Designing a nanobody against a PapC-like C-terminal domain

The target, a PapC-like C-terminal domain-containing protein from Acetobacteraceae: MAATPLAFAQDRRPHPFMLMNLGPEAVVGVELSPAGEQRYGPSLIGRIELPAGSALHLTPPARFDCIADLRVRFADGRVEEHAREDLCQAQRVLRVPSAPR

The starting nanobody (VHH): QVQLVESGGGLAQAGGSLRLSCAASGRTLSTYGFAWFRQPPGKEREFVAAGIWSGGTTYYADSVKGRFTISRDNAKNTVYLQMNSLKPEDTAVYYCAAFPSGNRIFLFQDMYWGQGTQVTVSS

Predicted complex (target, then binder):
């Protein structure tokens, strides 16, 4: 039997990335959805919080889609969405909040 | 405590290269993570690159990825930033920082900081 296409597709996989909280509010959730599907899973940080002025490196699920929507939830109730992040690029840093306002 | 001293800054032409050094004294840094930050004229200090001591994982700001390389020499207790393909936008004071390992969360207030070295890139 010939090798399946799935063996070939496993050359790309999600990599750890660094999340930097540069804002005044703690990050209380970080969730992923396959791009465009609005199907956010459990928080990558579980029940911990990422304080203001801190960083944490995070590992996405090993078999998650490479192109994903990423949602960051803050302690003050604000939510920030980052559409079509490429989780399979290595050495990435995501700085939140994405823009000062 | 840990003292960090940056060197290797100066004037470069666009497209050129510079290598920054960050020498540590006081304690051996084999169990510390390292980062480079920079402060462009009139702007806030911004992240450039980091190396996590465990596993050797490195991270880069999008603006420098593929052009800059962070590295360390534990025998010399020194961290480097190799800066290639320099652009005028890379003009800034560059700061070295060290953070203690062992914690999952890295608090910026707990970092040791150097005093900075000026990099100026002319067109």
């Amino acid at each position: 039997m010939a090798a399946t296409p799935l063996a070939f597709a496993q050359d790309r996989r999600p990599h750890p990335f660094m999340l930097m909280n540069l804002g005044p509010e703690a990050v209380v959730g970080v969730e992923l959805s396959p791009a465009g599907e609005q199907r956010y899973g459990p928080s990558l940080i579980g029940r911990i919080e990422l304080p203001a002025g801190s960083a944490l490196h995070l590992t996405p699920p090993a078999r998650f889609d490479c192109i994903a929507d990423l949602r960051v939830r803050f302690a003050d109730g604000r939510v920030e969405e980052h559409a079509r992040e490429d989780l399979c690029q290595a050495q990435r840093v995501l700085r939140v909040p994405s823009a000062p306002r | 405590q840990v003292q960090l001293v940056e060197s290797g800054g100066g004037l470069a032409q666009a497209g050129g290269s510079l290598r920054l050094s960050c020498a540590a004294s006081g304690r051996t840094l084999s169990t510390y993570g390292f980062a480079w930050f920079r402060q462009p004229p009139g702007k806030e200090r911004e992240f450039v690159a980091a190396g996590i001591w465990s596993g050797g994982t490195t991270y880069y700001a999008d603006s420098v990825k593929g052009r800059f390389t962070i590295s360390r020499d534990n025998a010399k207790n020194t961290v480097y930033l190799q800066m290639n393909s320099l652009k005028p936008e890379d003009t800034a004071v560059y700061y070295c920082a060290a953070f203690p390992s062992g914690n999952r969360i890295f608090l910026f207030q707990d970092m040791y900081w150097g005093q900075g070295t000026q990099v100026t890139v002319s067109s």

Numbering runs sequentially along each chain, with no antibody scheme. Nothing here is measured: every structure and every effect on binding is a computed prediction.

The site combines strand residues of the target (Phe17, Met18, Met20, Gly53 to His57, Val93) with loops bearing Pro16, Leu22, Ile48 to Pro51 and Gln89 to Arg92. At the start, the binder's CDR2 and neighboring framework cover the target from Phe17 to Met20, at His57 and around Gln91, while CDR3 runs along the Gly53 strand. Each round makes replacements in the binder and is compared with the baseline, the best design up to that point.

1. Q: What happens when CDR3 takes L107T and F108S?

A: Predicted binding is greatly reduced. In the baseline, Leu107 rests on target Pro51, while Phe108 lies against target Met20, Leu22 and Gly53 to Ala55, with a backbone hydrogen bond to Gly53. The variant cannot be placed reliably. Small polar side chains probably leave this greasy surface uncovered, though either replacement could be responsible.

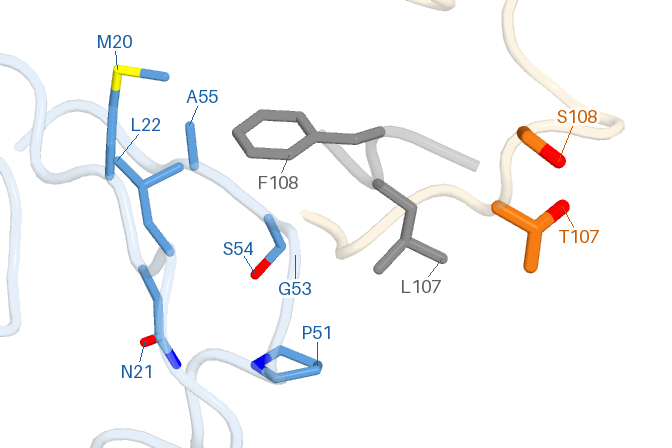
F108S and L107T overlaid near Met20, Leu22, Pro51 and Gly53, with old side chains gray, new ones orange and target residues blue. Here and below, any dashes link polar atoms that lie close in one sampled model; the text follows the consensus of the predictions, so the two can differ.

2. Q: How does the binder fare with A50V in CDR2 and F108T in CDR3?

A: It scores far below the baseline, and no dependable binding mode emerges. Ala50 only grazes target Met18, so valine adds bulk at a marginal contact. Threonine is much shorter than phenylalanine and presumably cannot span the target surface from Met20 to Ala55.

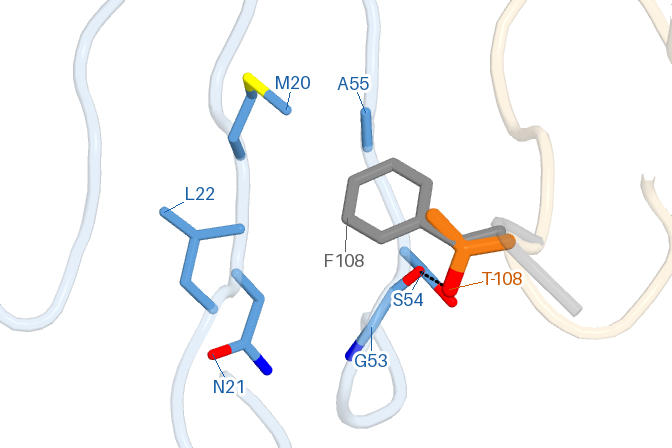
F108T beside target Met20, Leu22 and Gly53 to Ala55.

3. Q: What about I52L in CDR2, with R104K and F106R in CDR3?

A: The modelled interaction gets much weaker. The original Ile52 touches target Met18, Arg104 lies along target Ile48 and Leu56, and Phe106 bonds to target Ala55 through its backbone. Two replacements look conservative, while the third adds charge near nonpolar surface. With the variant's position uncertain, the cause stays open.

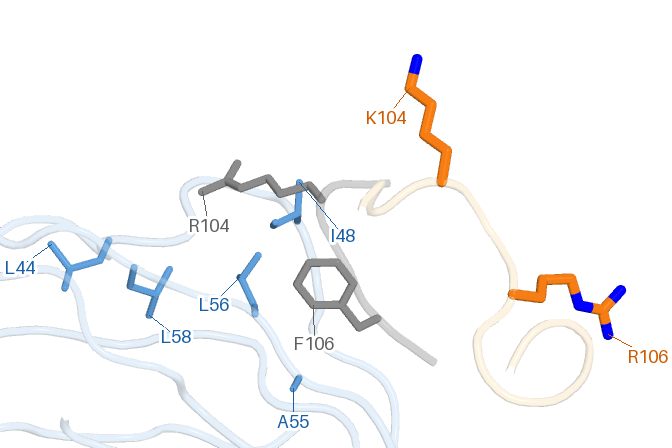
R104K and F106R overlaid near target Ile48, Ala55 and Leu56.

4. Q: Suppose we make Y59N in CDR2 and F106I in CDR3?

A: Predicted binding is improved, and both replacements enter the baseline. Tyr59 had contacted target Phe17, Met18, His57, Gln91 and Val93. The binder now shifts, and the small polar Asn59 hydrogen-bonds to target Arg95 and the backbone of Val93. Framework Phe47 trades target Met20 and Val93 for Leu22 and Arg95, framework Phe37 also reaches Leu22, and the binder's Thr58 loses its bond to target Gln91. Ile106 keeps the backbone bond to target Ala55. Neither replacement can claim the gain alone.

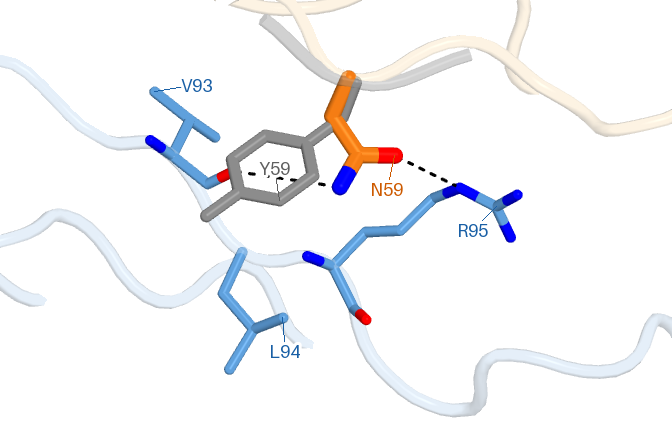
Y59N beside target Val93 and Arg95, with the two binders superimposed.

5. Q: Where do N103G and F108Y, both in CDR3, leave us?

A: Far below the baseline, without a trustworthy model of the complex. Asn103 makes only glancing contact with target Leu56, but glycine may loosen the loop. Tyrosine retains the ring of Phe108 while adding a hydroxyl, which could be awkward near target Met20 and Leu22.

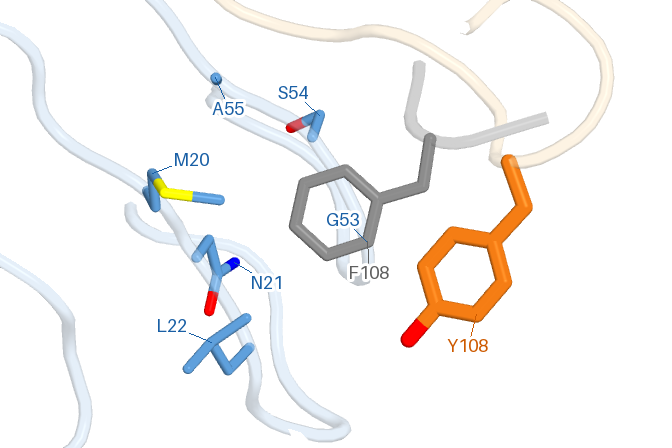
F108Y overlaid near target Met20, Leu22 and Gly53 to Ala55.

6. Q: What follows from F99Q and N103I in CDR3?

A: The pair is computed to be strongly unfavorable. Phe99 covers target Met18, Met20 and Ala55, a nonpolar patch likely to suit a ring better than an amide. Isoleucine at 103 replaces a light touch on target Leu56 and might alter the loop's shape. The new contacts cannot be read with confidence.

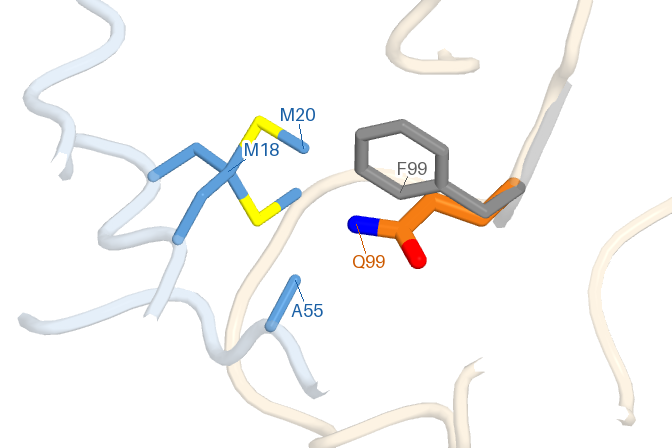
F99Q overlaid near target Met18, Met20 and Ala55.

7. Q: And G51A in CDR2, with L107M and F108I in CDR3?

A: Predicted binding is sharply reduced, and the binder finds no convincing placement. Gly51 had brushed target Val93, and Leu107 had met target Pro51. All the new side chains are nonpolar, so greasiness alone seems insufficient. Branched isoleucine may be a poor stand-in for the flat ring of Phe108.

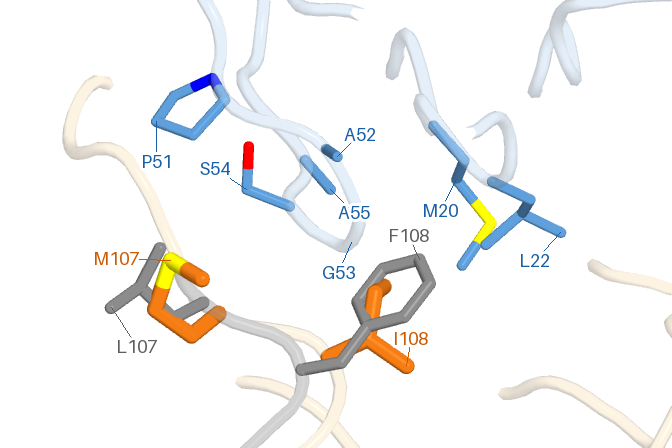
F108I and L107M near target Met20, Leu22, Pro51 and Gly53.

8. Q: What do T57L and N59Y do in CDR2?

A: The modelled interaction gets stronger, and both are carried forward. Thr57 had touched target Gln89 and bonded to the Gln91 backbone; Leu57 instead settles against target Pro16 and His57. Tyr59 gives up asparagine's bonds and returns to target Phe17, Met18, His57, Gln91 and Val93. The binder shifts, bringing Phe47 back to target Met20 and Val93 and restoring the bond from Thr58 to target Gln91. Since round 4 gained while removing tyrosine, the best choice at 59 plausibly depends on its companions.

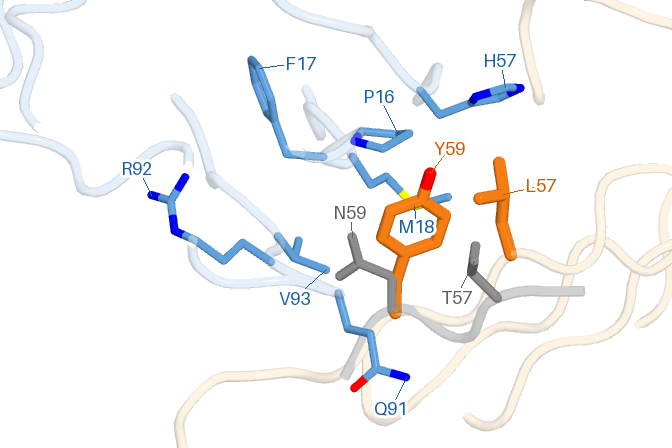
N59Y and T57L near target Pro16, Phe17, Met18, His57 and Val93, with the two binders superimposed.

9. Q: How does CDR3 respond to I106F and F108P?

A: This variant scores far below the baseline and has no reliable docked arrangement. Phe106 made the same backbone bond to target Ala55 in the starting design, which points suspicion toward position 108. Proline removes both the aromatic ring and the amide hydrogen, potentially disrupting the pairing with target Gly53.

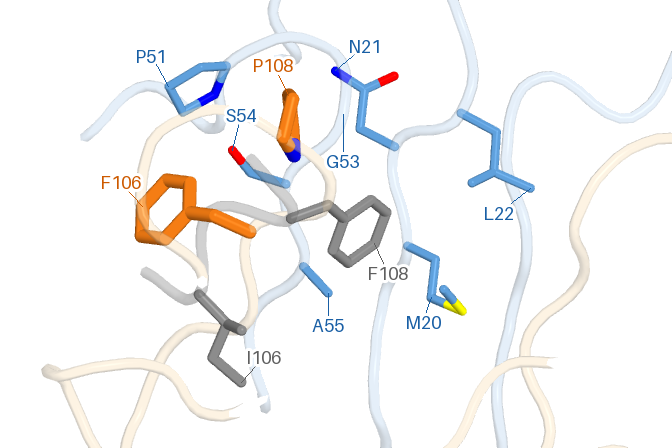
F108P and I106F near target Met20, Leu22 and Gly53 to Ala55.

10. Q: What comes of L57N in CDR2 and F108K in CDR3?

A: Predicted binding is heavily reduced. Asn57 loses target Pro16 and hardly reaches His57. Lys108 stays by target Gly53 and bonds to Ser54 through the backbone, but abandons Met20 and Leu22. The binder's Ile105 slides from target Leu50 and Pro51 to Ile48 and Leu56. Both replacements give up nonpolar contact, a likely source of the loss.

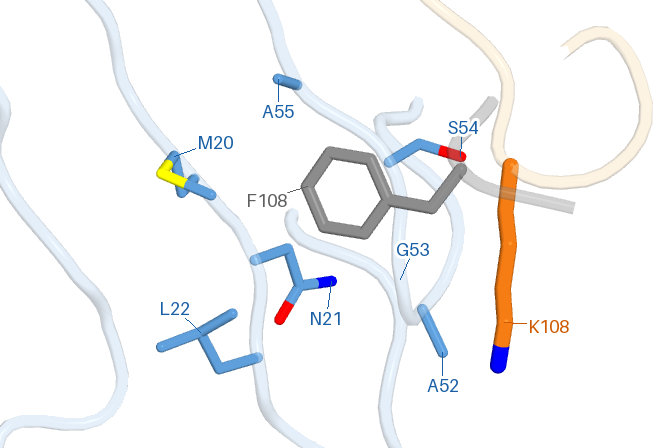
F108K near target Met20, Leu22, Gly53 and Ser54.

11. Q: What if the same positions take L57K and F108I?

A: The modelled interaction gets far weaker. Lys57 keeps target Pro16 but loses His57. Ile108 preserves the backbone bond to target Gly53 and touches Ser54, yet misses Met20, Leu22 and Ala55. Keeping that backbone bond is apparently not enough when side-chain contacts go.

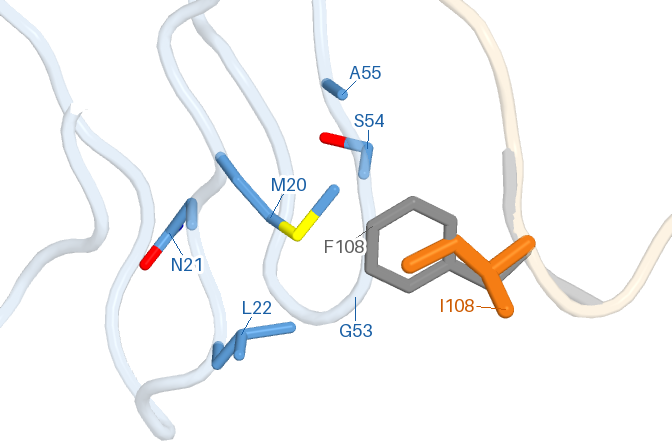
F108I near target Met20, Leu22 and Gly53 to Ala55.

12. Q: How do L107N and Q109K in CDR3 compare?

A: Predicted binding is essentially unchanged, and the baseline stays. Asn107 leaves target Pro51 and only skims Gly53 and Ser54. Neither glutamine nor lysine at 109 holds a lasting contact. The leucine at 107 therefore seems dispensable, which hints that F108S was the costlier replacement in round 1.

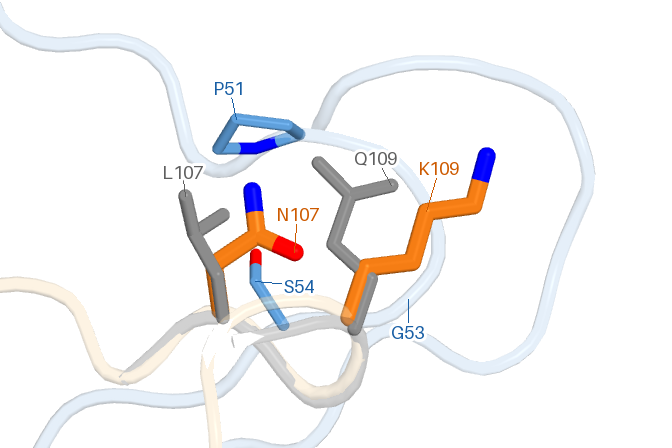
L107N and Q109K with target Pro51, Gly53 and Ser54.

13. Q: What is the effect of L57K and T58P in CDR2, plus I106V in CDR3?

A: The set is computed to be highly unfavorable. Lys57 leaves target Pro16 and His57 for a faint contact with Gln91. Pro58 bonds to Gln91 through its backbone and Tyr59 gains a bond to target His57, but framework Tyr60 loses its backbone pairing with Gln91. Val106 still bonds to target Ala55, so the damage more likely lies around CDR2.

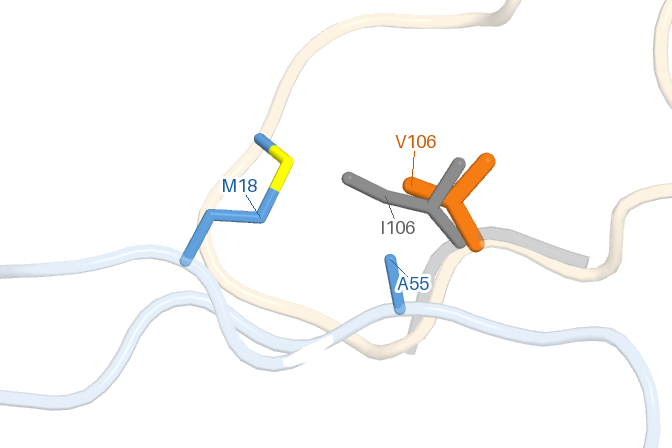
I106V beside target Met18 and Ala55.

14. Q: What of I52L and Y59L in CDR2, with F108N in CDR3?

A: They score far below the baseline, leaving the binder's position unresolved. Ile52 sits against target His57 in the baseline, and Tyr59 and Phe108 each cover a broad patch. Removing both rings probably strips too much contact, although the individual costs are unknown.

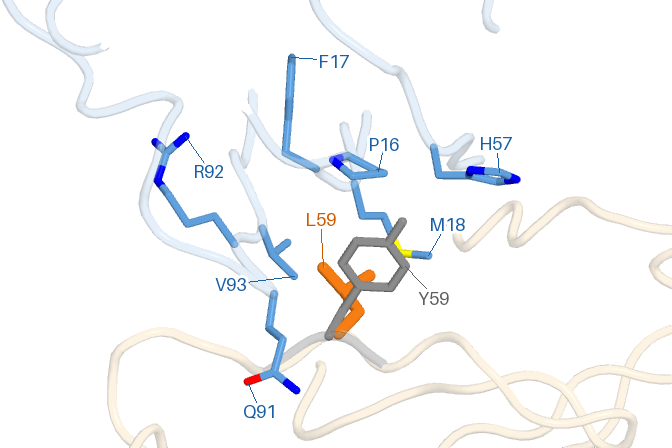
Y59L overlaid near target Phe17, Met18, His57, Gln91 and Val93.

15. Q: What happens with L57F and Y59N in CDR2 and I106W in CDR3?

A: Predicted binding is markedly reduced. The binder shifts, and Phe57 meets target Gln89 instead of Pro16 and His57. Asn59 bonds to target Arg95, as in round 4, but lacks the bond to the Val93 backbone. The binder's Thr58 and Tyr60 both lose their bonds to target Gln91, which may matter most. Trp106 retains the backbone bond to target Ala55.

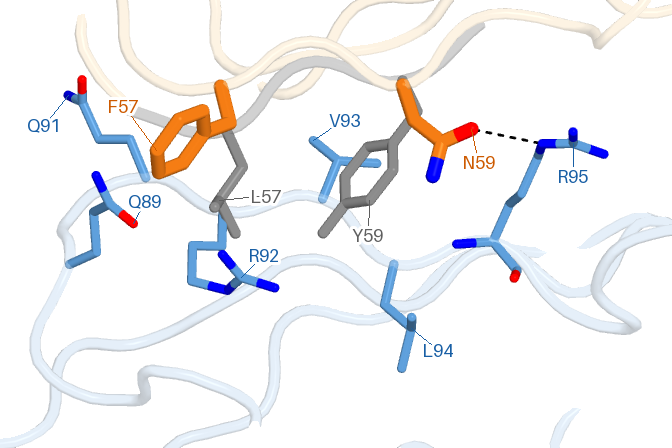
Y59N and L57F near target Gln89, Gln91, Val93 and Arg95, with the two binders superimposed.

16. Q: How about L107F with F108N in CDR3?

A: The modelled interaction gets much weaker. Phe107 leaves target Pro51 and takes over Met20, Gly53 and Ala55, but Asn108 scarcely contacts Ser54 and no longer bonds to Gly53. The binder's Ile105 also loses target Leu50. A ring one position earlier seems unable to do the job of Phe108.

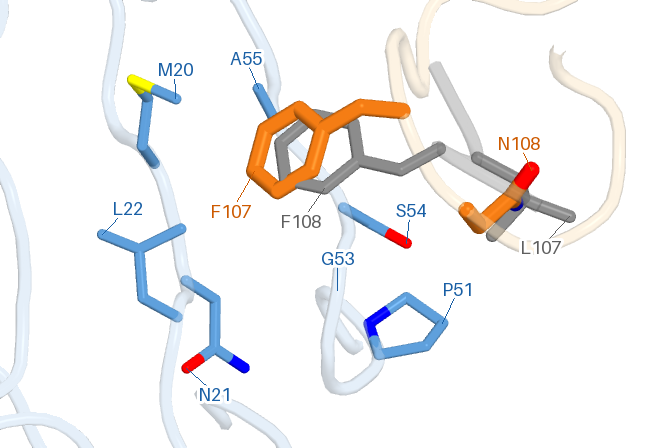
F108N and L107F near target Met20, Pro51 and Gly53 to Ala55.

17. Q: What results from T58S and Y59R in CDR2, with I106S in CDR3?

A: The trio is computed to be very unfavorable, and no credible complex forms. Serine could in principle keep the bond from Thr58 to target Gln91, and the backbone bond from 106 to target Ala55. Arginine in place of Tyr59 brings charge toward target Phe17, Met18 and Val93, a plausible but unisolated cause.

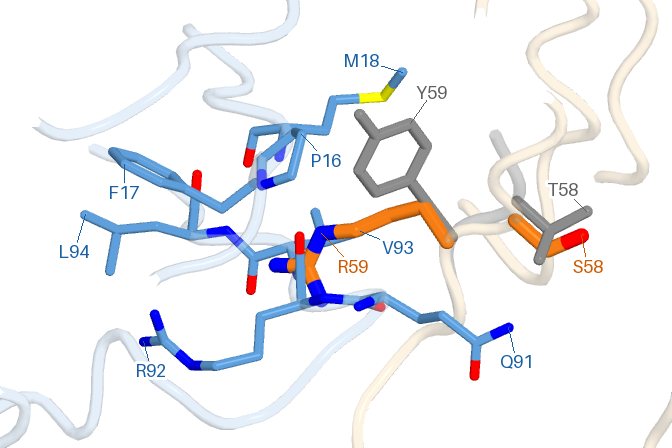
Y59R and T58S overlaid near target Phe17, Met18, Gln91 and Val93.

18. Q: And T28S in CDR1, G55L in CDR2 and P100D in CDR3?

A: Predicted binding is improved, and all three join the baseline. Leu55 lightly touches target His57, where glycine had no persistent contact. Positions 28 and 100 make no stable contact before or after. So small a change in contacts does not explain the gain.

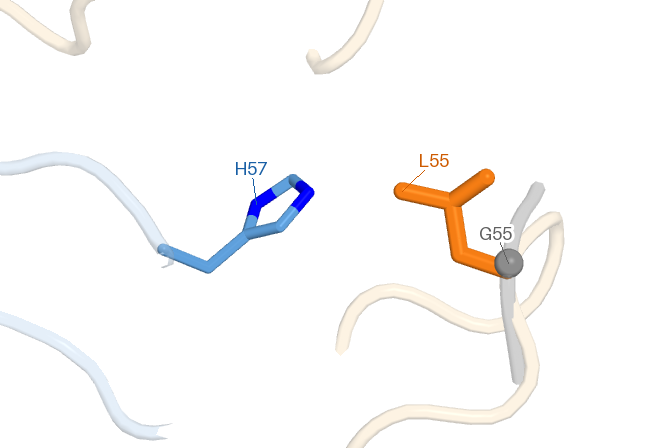
G55L beside target His57.

The round 18 design is the best overall, with a confidently modelled interface and predicted binding far above the start. It carries T28S, G55L, T57L, P100D and F106I: QVQLVESGGGLAQAGGSLRLSCAASGRSLSTYGFAWFRQPPGKEREFVAAGIWSLGLTYYADSVKGRFTISRDNAKNTVYLQMNSLKPEDTAVYYCAAFDSGNRIILFQDMYWGQGTQVTVSS

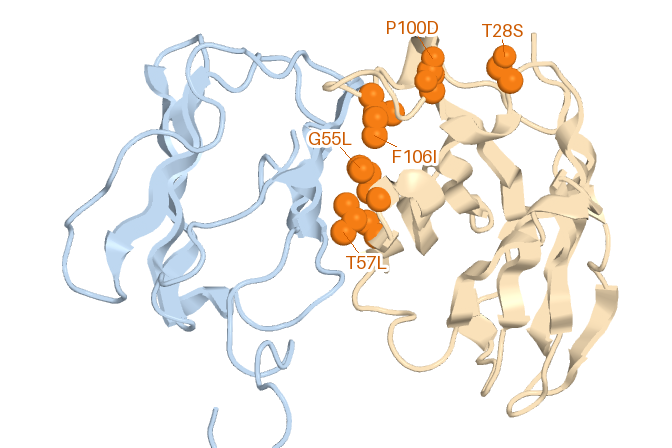
The whole final complex, with the target pale blue, the binder pale orange and side chains that differ from the start as orange spheres.

What does this target want from a binder? The predictions favor nonpolar coverage anchored by backbone hydrogen bonds. In CDR3, they favor phenylalanine at 108, spanning target Met20, Leu22 and Gly53 to Ala55. Every variant replacing it fares far worse, though each carries other changes too. Isoleucine at 105 covers target Ile48, Leu50 and Pro51, and isoleucine at 106 accompanies a backbone bond to target Ala55 that several side chains can support. Positions 107 and 109 appear more forgiving.

In CDR2, the favored pair is Leu57, against target Pro16 and His57, with aromatic Tyr59, across target Phe17, Met18 and Val93. Thr58 and framework Tyr60 hydrogen-bond to target Gln91, framework Lys65 bonds to the backbone of target Ala90, and framework Phe37 and Phe47 cover target Met20. The predictions argue against giving up the ring at 99 or altering the one at 108, putting polar or charged side chains in place of Leu57, and breaking the backbone pairing with target Gln91.